# Designing a minibinder against a Bet v I/Major latex protein domain

The target is a Bet v I/Major latex protein domain-containing protein from Pentapetalae.

Target sequence: MAEETQPRWEGKATAELKGPTPDQVWPFLADFCNVHKVFPAVDTCCRIDGVQGQPGLIRYCTSTALGDDSDPSKLKWANERLLMMDPSKKCFSYEVLDNNMGFKNYVATVRVMPMNDEDGKMRGCMIEWSFVSNPVEGWGLQDLSSLIDISVQSMAKKIENAIQEASG

Starting binder: SELERQIAEVEARMAQQVKDFMAARREFLKASALAGGKSREDLKEDFKQYSIAHHPRLKELNDEADRLSEELAAQ

All structures and changes in binding described here are computed predictions, with no measurement to confirm them.

## Mutant 1

Problem: The starting binder is the first incumbent, the design to beat. How does it fare with F21L and D66G?

Solution: The mutant underperforms badly in silico and is dropped. In the incumbent, F21 on helix 1 rests against target W77, while D66 on helix 2 hydrogen-bonds to target H36 and forms a salt bridge with K37. The mutant has no reliable binding pose. Losing the ring or the charge could matter, as could glycine's tendency to loosen helices.

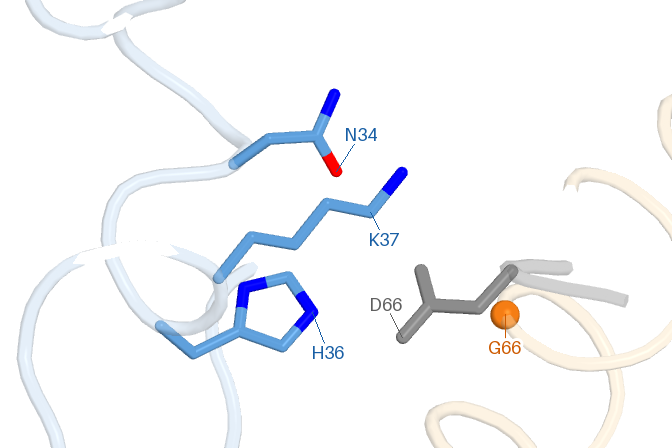
D66G near target N34, H36 and K37, with the old side chain gray, the new one orange and target residues blue. Each close-up shows one of several predicted models, with close polar atoms joined by dashes; the text goes by what most predictions agree on, which may be fewer bonds.

## Mutant 2

Problem: What does V18L do alone?

Solution: It underperforms by a wide margin in silico, so valine stays. Binder V18 sits on helix 1 against target I48 and Y60, and with leucine the binder cannot be placed with confidence. Both side chains are hydrophobic, which suggests that size or shape matters here.

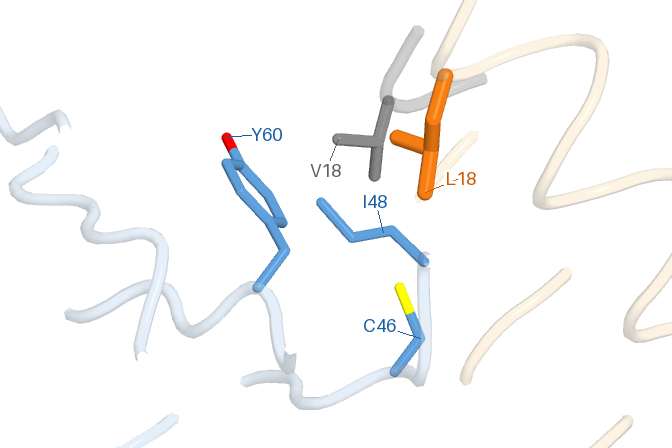
V18L overlaid on the incumbent's pose, beside target C46, I48 and Y60.

## Mutant 3

Problem: What happens when V18L comes with R25F and N62L?

Solution: In silico, this mutant also greatly underperforms and is discarded. Binder R25 lies against target W77 and pairs with D98, while binder N62 hydrogen-bonds to target H36 and the C45 backbone. Nonpolar replacements cannot make those polar links, and no trustworthy pose emerges. Since V18L is damaging alone, the cost of the other substitutions is unknown.

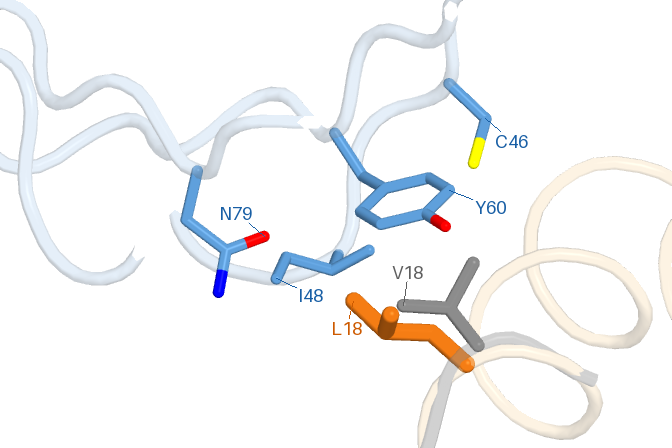
V18L superimposed on the incumbent's pose, with target C46, I48, Y60 and N79.

## Mutant 4

Problem: How does H55Y compare with the incumbent?

Solution: It underperforms severely in silico, and histidine is retained. Binder H55, on helix 2, touches target D43 and L75. The tyrosine mutant has no dependable pose, perhaps because its longer ring does not fit there.

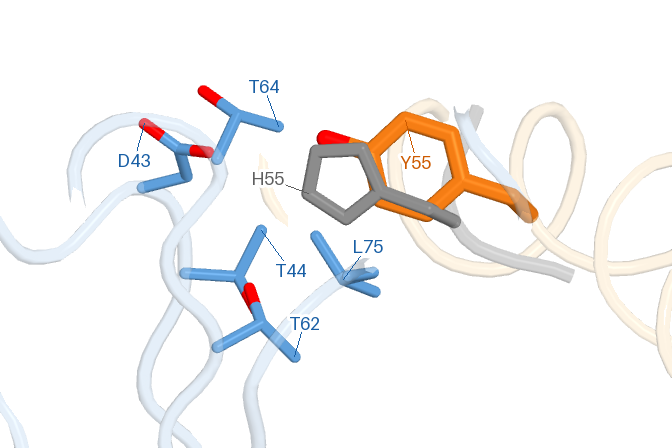
H55Y laid onto the incumbent's pose, among target D43, T44, T62, T64 and L75.

## Mutant 5

Problem: What is the effect of S39D?

Solution: S39D outperforms the incumbent in silico and is carried forward. Neither serine nor aspartate at this helix 2 position makes lasting contact with the target. Elsewhere, binder D66 stops packing against target K37 but keeps the salt bridge. The contacts do not explain the gain.

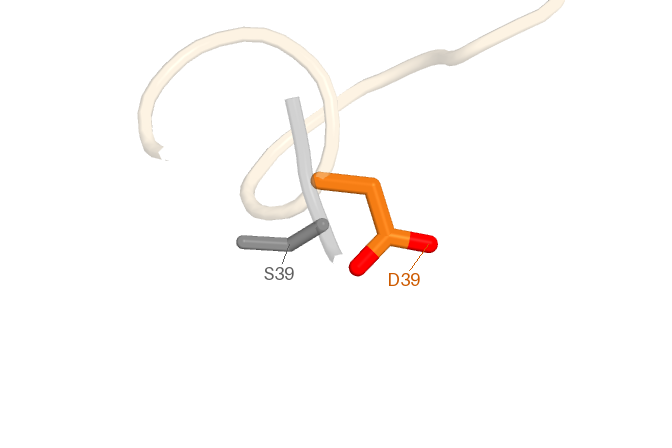
S39D, with no target residue near enough to draw.

## Mutant 6

Problem: With D39 in place, how do H54W, H55T and N62I fare?

Solution: Together they underperform heavily in silico, and none is kept. In the incumbent, H54 hydrogen-bonds to target Y60, H55 touches target L75, and N62 bonds to target H36 and the C45 backbone. The mutant's placement is uncertain. Isoleucine cannot supply asparagine's side-chain hydrogen bonds, but added bulk at 54 or threonine at 55 could also be responsible.

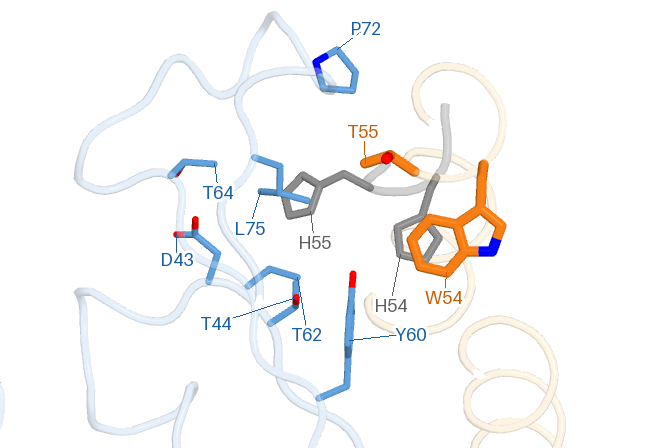
H55T and H54W with target D43, T44, Y60, T62, T64, P72 and L75.

## Mutant 7

Problem: What follows from L58F?

Solution: The mutant underperforms in silico, so leucine remains. Binder L58, on helix 2, leans on target Y60, and phenylalanine keeps that contact while also reaching target T44 and C46. Touching more of the target does not help here, possibly because a rigid ring fits less comfortably than leucine.

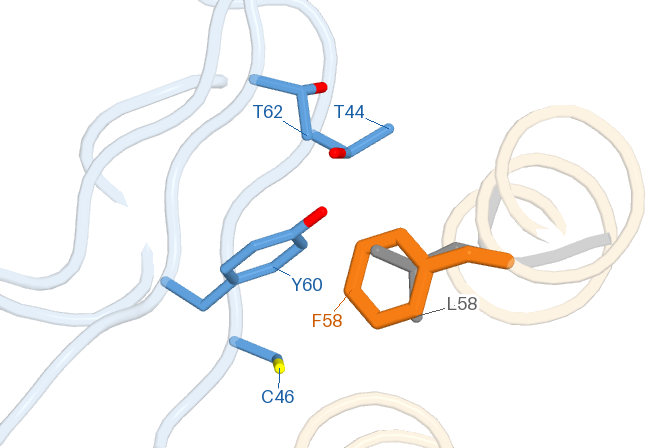
L58F beside target T44, C46, Y60 and T62.

## Mutant 8

Problem: How does the binder respond to H55N, D66S and S69E?

Solution: It roughly matches the incumbent in silico, and the substitutions are not adopted. Binder N55 keeps the contact with target L75 and adds hydrogen bonds to D43 and T62. Binder S66 gives up aspartate's bond to target H36 and only grazes K37, whose salt bridge passes to binder E69, about a helical turn along. Binder L58 gains contact with target T44, while binder F21 leaves target W77. These gains and losses may cancel.

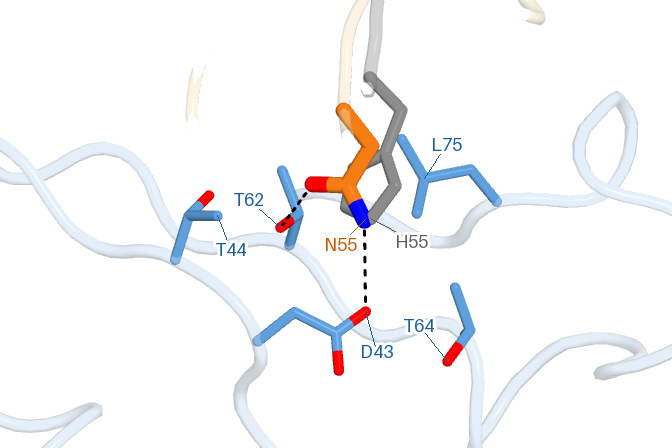
H55N among target D43, T44, T62, T64 and L75.

## Mutant 9

Problem: What do V18W and H55T do together?

Solution: The pair markedly underperforms in silico, leaving the incumbent in place. Binder W18 keeps valine's contacts with target I48 and Y60, and also touches and hydrogen-bonds to N79. Binder T55 still meets target L75, and binder L58 gains target T44. These contacts do not account for the loss. A preference for a small residue at 18 would fit V18L too, but H55T may contribute.

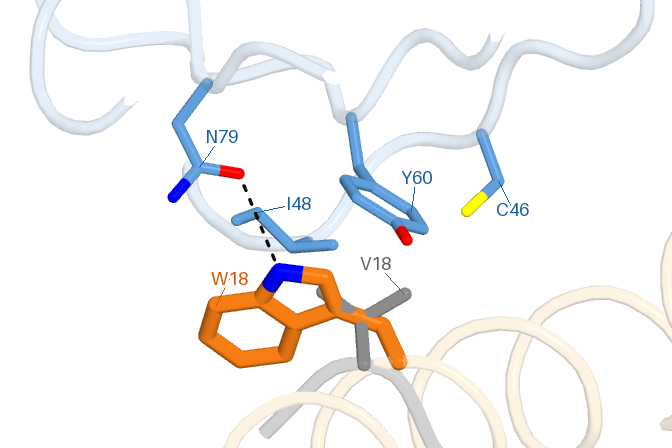
V18W beside target C46, I48, Y60 and N79.

## Mutant 10

Problem: Where do K19Y, R25F and H55T leave the design?

Solution: It underperforms sharply in silico, and the set is rejected. In the incumbent, K19 touches target I48, R25 engages target W77 and D98, and H55 meets target L75. The mutant replaces positive charges on helix 1 with rings and yields no convincing pose. Every mutant containing R25F or H55T fares poorly, though neither is tested alone.

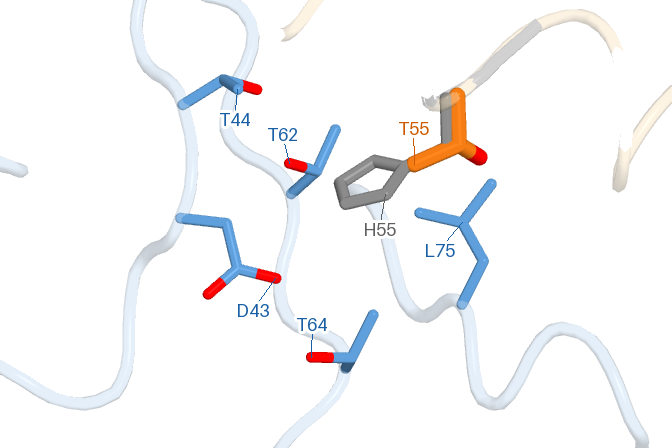
H55T overlaid on the incumbent's pose, near target D43, T44, T62, T64 and L75.

## Mutant 11

Problem: What comes of F21R, H55A and L58E?

Solution: This combination greatly underperforms in silico and is set aside. Binder F21, H55 and L58 cover target W77, L75 and Y60, respectively, and without them no reliable complex is predicted. Burying charges against largely nonpolar surfaces is probably costly, and alanine may be too short to reach target L75.

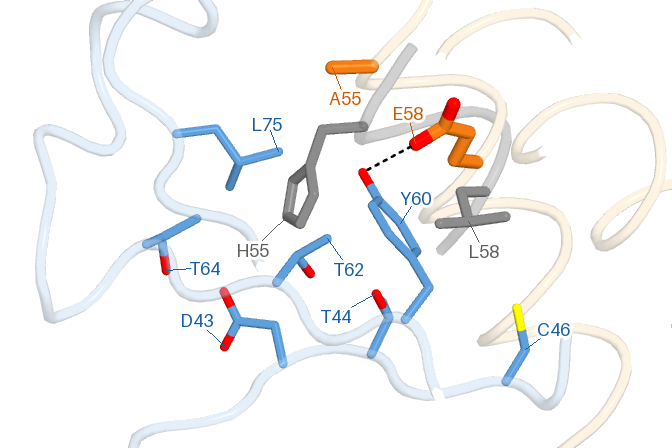
H55A and L58E with target D43, T44, C46, Y60, T62, T64 and L75.

## Mutant 12

Problem: How do F21W and H54F compare with the incumbent?

Solution: They outperform it in silico, and both are carried forward. Binder W21 keeps the contact with target W77 and extends to Y60. Binder F54 trades histidine's hydrogen bond to target Y60 for packing against it. Binder K19 gains a hydrogen bond to the target I48 backbone, and binder M22 shifts from target Y60 and W77 to N79. Better aromatic packing around target Y60 may explain the gain, though neither substitution can be credited alone.

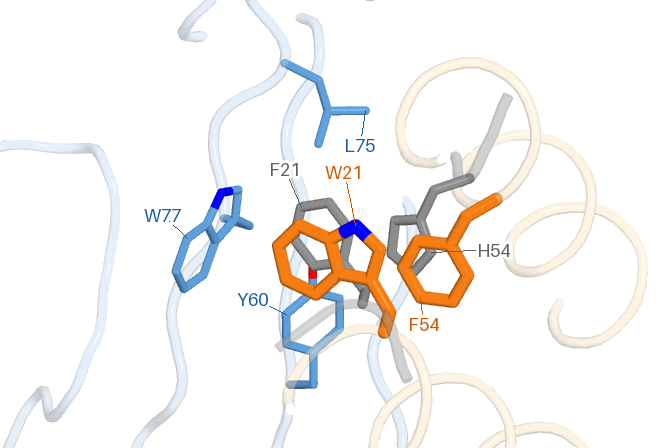
F21W and H54F beside target Y60, L75 and W77.

## Mutant 13

Problem: What happens on adding M22R, F54K and K59Y?

Solution: In silico the mutant underperforms by a large margin, so the incumbent stands. Beforehand, binder M22 touches target N79, binder F54 lies against target Y60, and binder K59 meets target D43 and T44. Afterward, the pose is unresolved. Plausible costs include replacing the ring at 54 with a charge and removing a lysine beside acidic D43.

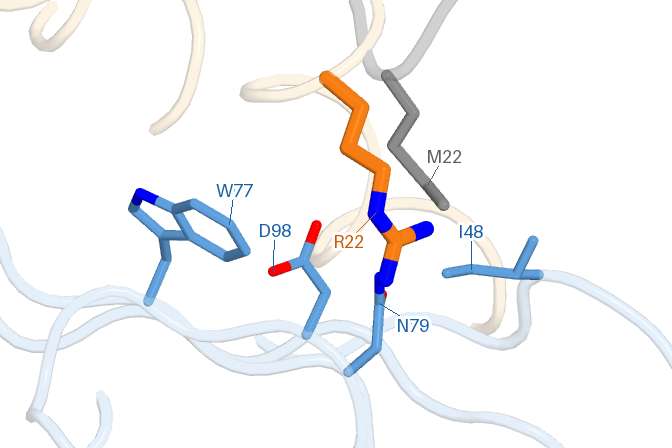
M22R superimposed on the incumbent's pose, near target I48, W77, N79 and D98.

## Mutant 14

Problem: What is the result of M22F, F28Y and P56K?

Solution: The mutant outperforms the incumbent in silico and replaces it. Where methionine touches only target N79, binder F22 also reaches target Y60 and W77. Binder H55 gains contact with target Y60 as binder W21 loses it, and binder R25 loses its salt bridge to target D98. Positions 28 and 56 make no persistent target contact before or after. The new ring may suit the aromatic patch, but removing proline could also steady helix 2.

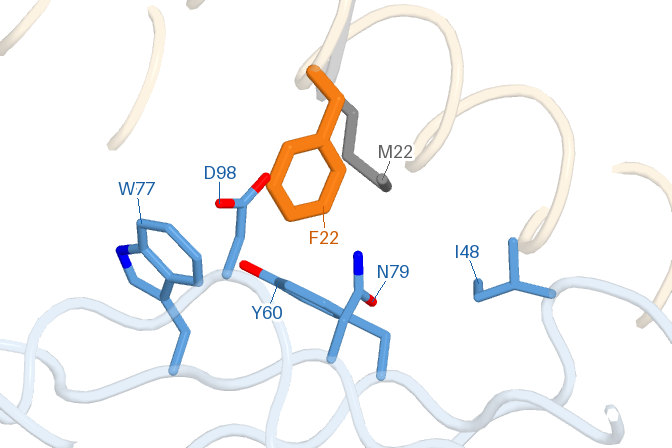
M22F among target I48, Y60, W77, N79 and D98.

## Mutant 15

Problem: How does the design fare with N62Q and A74K?

Solution: It performs about level with the incumbent in silico, and neither substitution is kept. Binder Q62 preserves the hydrogen bonds to target H36 and the C45 backbone, still touches T44, and adds packing against H36. The longer amide appears to do the same job. Binder position 74 has no stable target contact with either residue.

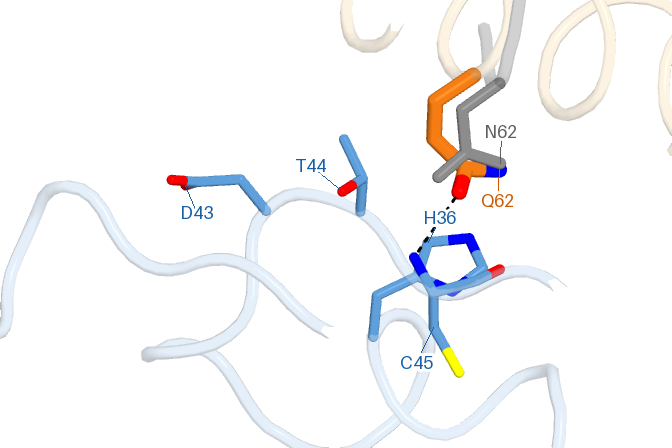
N62Q beside target H36, D43, T44 and C45.

## The resulting design

Mutant 14 is the best overall, carrying F21W, M22F, F28Y, S39D, H54F and P56K. It far outperforms the starting binder in silico, and its interface is predicted with confidence.

Final sequence: SELERQIAEVEARMAQQVKDWFAARREYLKASALAGGKDREDLKEDFKQYSIAFHKRLKELNDEADRLSEELAAQ

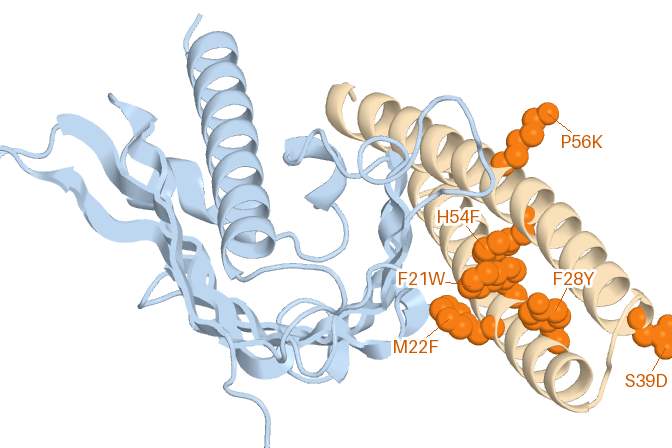
The whole final complex, with the target pale blue, the binder pale orange and side chains that differ from the start as orange spheres.

## What this target wants from a binder

The predictions favor hydrophobic and aromatic cover for target Y60 and W77, supplied by binder W21, F22 and F54, although these arrive in combined mutants. Next to them, they favor valine at 18, against target I48 and Y60, and leucine at 58. Binder R25 also rests on target W77, but its salt bridge appears dispensable.

On helix 2, the predictions favor an amide at 62 for target H36 and the C45 backbone, and an acidic partner for target K37, at 66 or possibly 69. Histidine suits position 55, against target Y60 and L75, and asparagine is tolerated there in combination.

The predictions argue against enlarging V18 or L58 and against tyrosine at 55. Less certainly, since these changes are never isolated, they disfavor charges at 21, 22, 54 and 58, threonine at 55, and nonpolar residues at 62. Extra contacts alone do not ensure better predicted binding.